The target is flavodoxin from Aerococcaceae.

Target sequence: MAEALIIFASLTGNTEEMADIVANRLEEKGITTDVLEVSQAEAEDFLDYDACLIGSYTYGVDGILPDEMLDFYDDLVQLDLSGKVFGVFGSGDTYYEYFCAAVDHFEKAFLSIGAKPGGATCKINLNAEEEDIQKLYALADGIASHIEA

Starting minibinder, the first template: NMSEREKIQKAIKGLKEIVADTEKRIAKFKKELKNSSDPEEREKLKKDIEQLENYKERLEERIKEYEAQ

Backbone model:
Amino acid sequence: MAEALIIFASLTGNTEEMADIVANRLEEKGITTDVLEVSQAEAEDFLDYDACLIGSYTYGVDGILPDEMLDFYDDLVQLDLSGKVFGVFGSGDTYYEYFCAAVDHFEKAFLSIGAKPGGATCKINLNAEEEDIQKLYALADGIASHIEA
Amino acid sequence: NMSEREKIQKAIKGLKEIVADTEKRIAKFKKELKNSSDPEEREKLKKDIEQLENYKERLEERIKEYEAQ
Repeated sequence: MAEALIIFASLTGNTEEMADIVANRLEEKGITTDVLEVSQAEAEDFLDYDACLIGSYTYGVDGILPDEMLDFYDDLVQLDLSGKVFGVFGSGDTYYEYFCAAVDHFEKAFLSIGAKPGGATCKINLNAEEEDIQKLYALADGIASHIEA
Repeated sequence: NMSEREKIQKAIKGLKEIVADTEKRIAKFKKELKNSSDPEEREKLKKDIEQLENYKERLEERIKEYEAQ
């Protein structure tokens, strides 16, 4: 049975809501999915799963990461996730020119440690709207397709 | 089996990539500031540049801490 882990950081609840949407969709596809807030997770937890997902928010202007997310990033890039599928999503504010830059760093990190993308990284402005939910579904569906293959 | 030194080097490499990206964004904003005459745009660019320079400094401190290990 395929398993997925979503590790997320959320400030206002937006990214947590996205994690729940993705998790519910993965469950509908038959993938048992665990969801952990970053303070309760270790990057090494990904080693036990087939699919590895990160949901992150952007703090401040232009994707500045708080120390806790930098600590997680540092731990992540030290892993070997060859053979695993990844997904990245996040929320930000398009008022800032480089919104969601943090998720680009996590996408690059996953690629650098051997994981393969399950779908396009989802960058969502503020709250997930109906169009955004479809992007999150597409990510989950892509992950399910890569795992089931 | 990755040695502790190899793990530290990967963290340093990752942080250096973020520094390089941050440097590009600072350079772009400084160029825009130089060419802007709109007071609201100029104020926003100055604040953004300051935040990014502080962030770069923190990233560089983290790199130095890893390099000292």

All structures and binding effects here come from computation, not from experiment.

The first mutant is L15→F, in the binder's first helix, where the leucine rests against target D74. Against the template, the predicted advantage goes to the template. No reliable pose emerges to explain why, and the leucine stays.

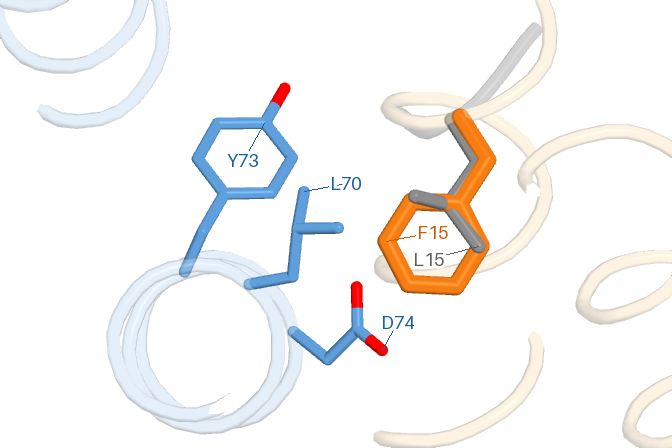
L15→F overlaid on the earlier pose near target L70, Y73 and D74, with the old side chain gray, the new one orange and target residues blue. The close-ups each come from a single predicted structure, whose polar contacts are dashed; the text goes by what most predictions agree on, which may be fewer bonds.

The next mutant combines K7→L, G14→W and Q51→W. K7 touches target Q78, the G14 backbone hydrogen-bonds to target Y73, and Q51, in the second helix, meets target V61. Should these changes be made, recognition is expected to deteriorate. The pose is uncertain. Tryptophan may crowd the close approach that glycine allows, though no change is tested alone.

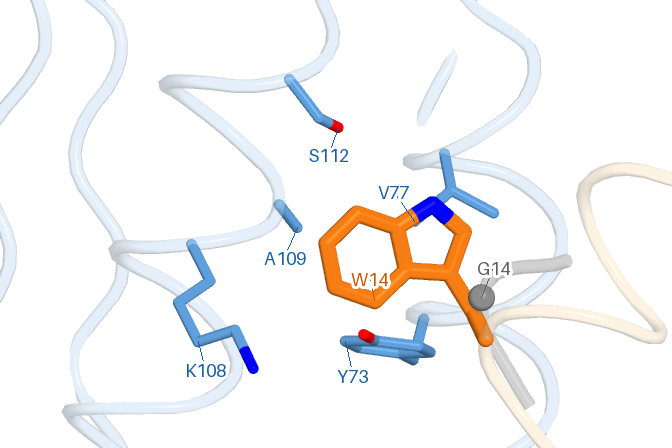
G14→W with target Y73, V77, K108, A109 and S112.

K7→R alone alters the residue lying against target Q78. No effect on affinity is expected. Arginine keeps the contact and adds a hydrogen bond to Q78, apparently worth little at the edge of the interface. The template keeps K7.

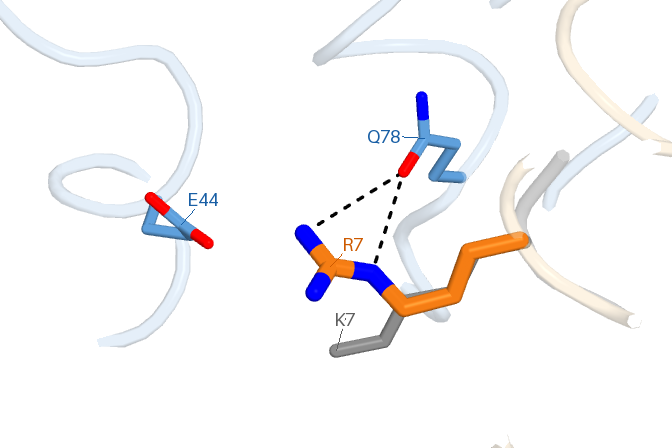
K7→R with target E44 and Q78.

M2→E, D21→R and L59→A come together. M2, before the first helix, grazes target Q78 and L79, D21 hydrogen-bonds to target H105, and L59 leans on target L70. Introduced into this binder, they are a predicted setback. There is no dependable pose, but arginine near target K108 might be repelled, and alanine would cover less of L70.

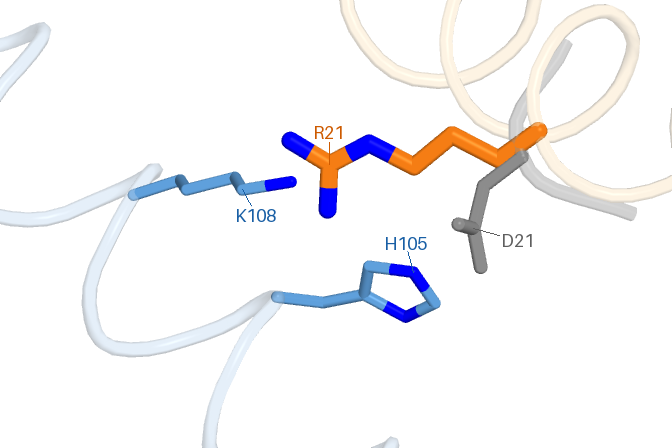
D21→R on the earlier pose, with target H105 and K108.

Another mutant carries A11→I, R25→K and L59→R. A11 skims target D74, V77 and Q78, R25 hydrogen-bonds to the target's D62 backbone and touches D62 and Y98, and L59 meets target L70. By the model's reckoning, this is a weaker binder than the template. Its placement is unresolved. A charge beside hydrophobic L70 is one possible cost among the changes.

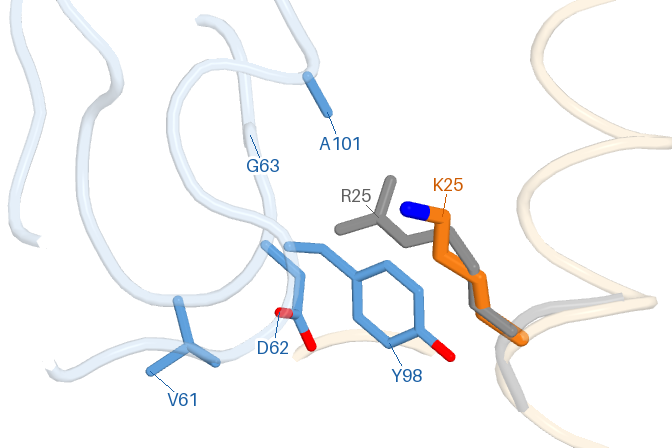
R25→K on the earlier pose, with target V61, D62, G63, Y98 and A101.

L59→M changes only the leucine facing target L70. Against the template, the prediction is a tie. The pose is unreliable, but methionine's similar size and hydrophobicity plausibly let it stand in. L59 is retained.

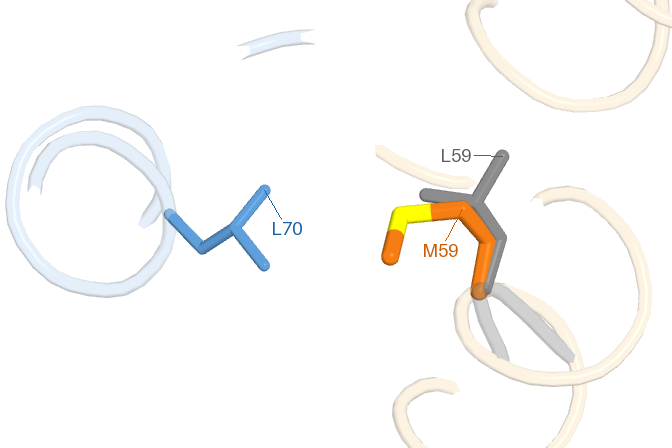
L59→M with target L70.

M2→F and A11→E change residues in glancing contact near target Q78, while R62→Q replaces an arginine that touches target L70 and forms salt bridges with D71 and D74. Should all three be made, recognition is predicted to deteriorate. No firm pose is found. Removing a positive charge and adding a negative one beside these aspartates may be to blame.

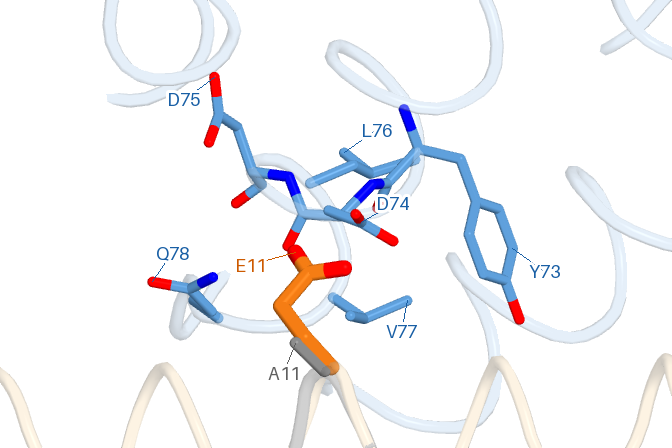
A11→E on the earlier pose, with target Y73 through Q78.

The next changes are K7→Y, K28→E and F29→R. K7 contacts target Q78, K28 pairs with target E97 and hydrogen-bonds to Y98, and both K28 and F29 lie against that tyrosine. The predicted effect on affinity is detrimental. The binder cannot be placed with confidence, but glutamate would turn attraction to E97 into repulsion, and arginine would remove an aromatic partner for Y98.

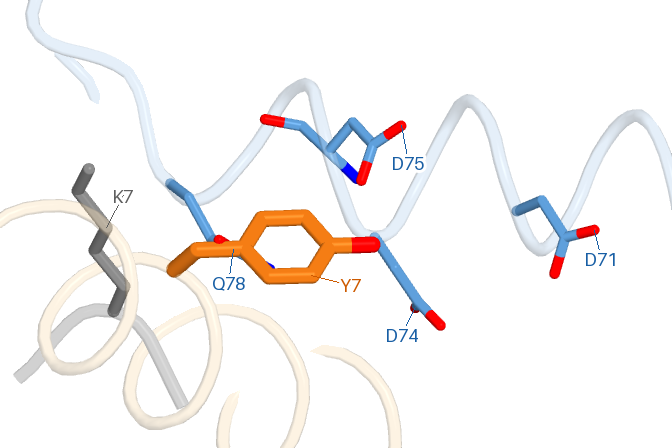
K7→Y on the earlier pose, with target D71, D74, D75 and Q78.

L15→I, D21→L and Y66→K are made together. L15 and Y66 both touch target D74, Y66 also hydrogen-bonds to it, and D21 hydrogen-bonds to target H105. In this binder, the set is a modelled setback. With the pose in doubt, losing those hydrogen bonds is only a candidate explanation.

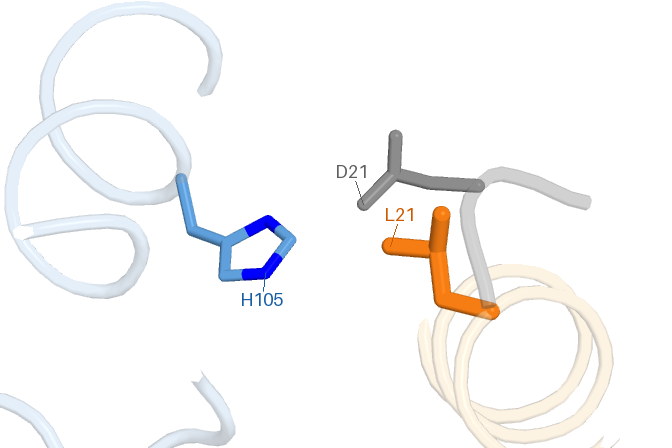
D21→L with target H105.

E32→R replaces a first-helix glutamate that sits close to target E97, another negative charge. The model rates this mutant a stronger binder than the template. R32 forms a salt bridge with E97, so the gain probably comes from exchanging repulsion for attraction. This mutant becomes the template.

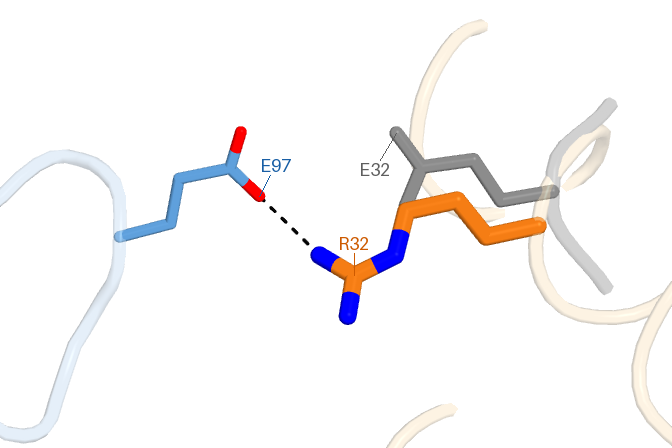
E32→R with target E97.

K7→L, I18→P and D48→R follow. K7 touches target Q78, I18 nestles against target Y73 and H105, and D48 meets target V61. Against the template, the mutant is at a large predicted disadvantage. No trustworthy pose results. Proline is the likeliest suspect, since it lacks the backbone NH a helix needs and falls at a central contact.

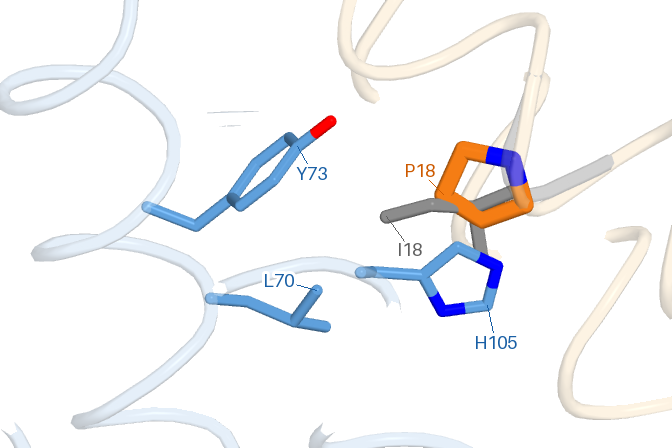
I18→P on the earlier pose, with target L70, Y73 and H105.

The next mutant has K10→R, R32→E and R58→K. K10 brushes target V77, S112 and I113, while R32 and R58 form salt bridges with target E97 and D67, respectively. With these changes, recognition is expected to deteriorate. The pose is uncertain, but restoring the repulsion at E97 could account for the loss, so the other changes cannot be judged.

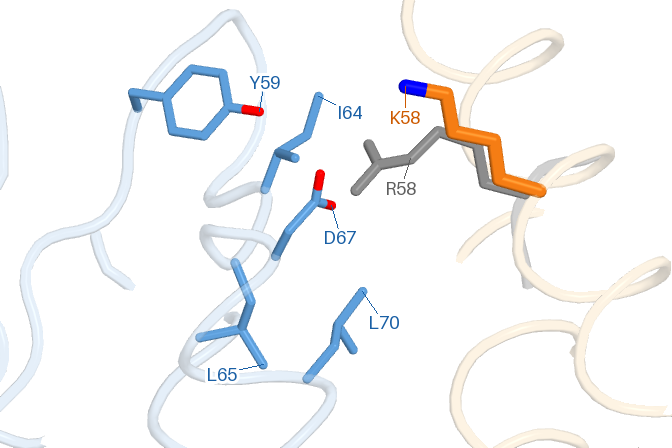
R58→K on the earlier pose, with target Y59, I64, L65, D67 and L70.

K10→S, L15→F and R25→K all fall in the first helix. K10 has only faint contact around target V77, L15 touches target D74, and R25 hydrogen-bonds to the target's D62 backbone while resting on Y98. The predicted effect on affinity is strongly beneficial.

S10 hydrogen-bonds to the target's V77 backbone, F15 spreads across target L70, Y73 and D74, and K25 keeps the arginine's contacts. Binder A11 and Y66 gain contact with target Q78, while binder K28 loses Y98. Broader hydrophobic contact and a new backbone bond may both help. Yet L15→F lost on its own in the starting design, so its value seems to depend on context, and no single change can take the credit. All three enter the template.

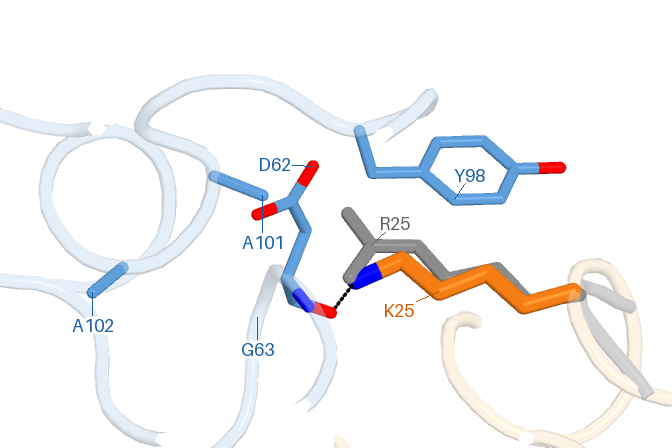
R25→K with target D62, G63, Y98, A101 and A102.

Y55→F removes the hydroxyl from a second-helix residue that touches target I64 and hydrogen-bonds to the L65 backbone. Introduced here, it is a predicted improvement for binding. F55 contacts target I64, L65 and L70, and binder R58 now bonds to the L65 backbone. Binder K28 and K44 gain contact with target Y98 and Y96, respectively, while A11 loses target Q78 and D21 no longer rests on target H105. A plain ring probably suits this hydrophobic patch, with arginine taking over the polar role. F55 is carried forward.

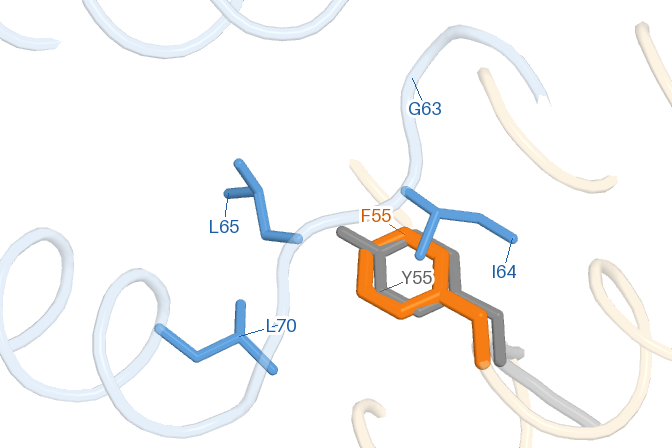
Y55→F with target G63, I64, L65 and L70.

K25→R replaces the lysine that hydrogen-bonds to the target's D62 backbone and touches Y98. By the model's reckoning, this mutant binds far more weakly than the template. The binder adopts a different pose, with R25 forming a salt bridge to target D93 and touching Y95. Arginine did reach D62 in earlier designs, so the preference for lysine may be specific to this template's fit.

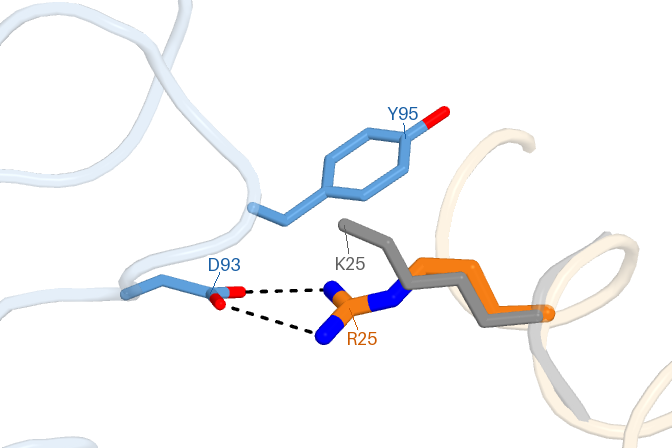
K25→R with target D93 and Y95, the old binder overlaid on the new pose.

L52→W, R62→H and Y66→K alter the second helix. L52 meets target V61 and I64, R62 touches target L70 and pairs with D71, and Y66 hydrogen-bonds to target D74 and Q78. The predicted advantage goes to the template by a wide margin. No convincing pose remains. Tryptophan may be too bulky, mostly neutral histidine is a poor salt-bridge partner, and lysine is unlikely to reproduce the tyrosine's contacts.

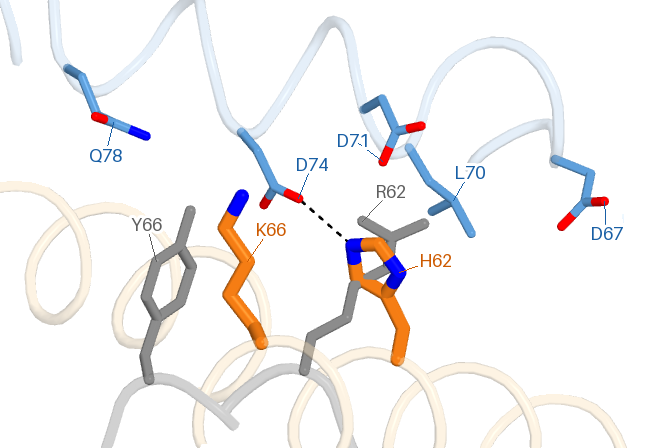
R62→H and Y66→K with target D67, L70, D71, D74 and Q78.

N1→S changes the binder's first residue, which only grazes target D80. Should it be made, recognition is predicted to deteriorate sharply. The pose is unreliable, and so faint a contact does not explain the loss. N1 stays.

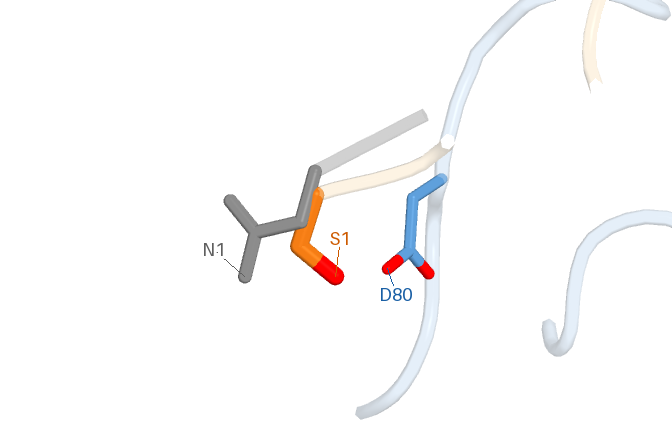
N1→S with target D80.

The best design carries K10→S, L15→F, R25→K, E32→R and Y55→F. It has a confidently modelled interface and is predicted to bind far better than the start.

Final sequence: NMSEREKIQSAIKGFKEIVADTEKKIAKFKKRLKNSSDPEEREKLKKDIEQLENFKERLEERIKEYEAQ

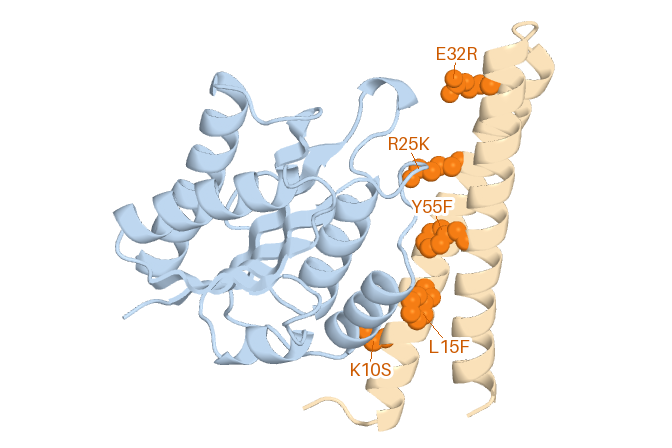
The final complex, target pale blue and binder pale orange, with side chains that differ from the start as orange spheres.

The predictions favor a hydrophobic center. Binder F15, I18, L52, F55 and L59 cover target V61, I64, L65, L70 and Y73, with G14 allowing a close approach to Y73. Phenylalanine is preferred to tyrosine at 55, and methionine appears tolerated at 59. Around this center, the target's acidic residues call for positive partners: K28 and R32 for E97, R58 for D67, and R62 for D71. Binder D21 complements target K108, and F29 lies against target Y98. Hydrogen bonds come from S10 to the target's V77 backbone, from K25 to its D62 backbone, and from Y66 to its D74 and Q78.

The clearest things to avoid are a negative charge facing target E97 and, in the final setting, arginine at binder position 25. Proline within a contact helix, tryptophan in tight spots and the loss of salt bridges also look unfavorable, though that evidence comes from combined changes. The predictions also favor keeping N1, for reasons the contacts do not reveal.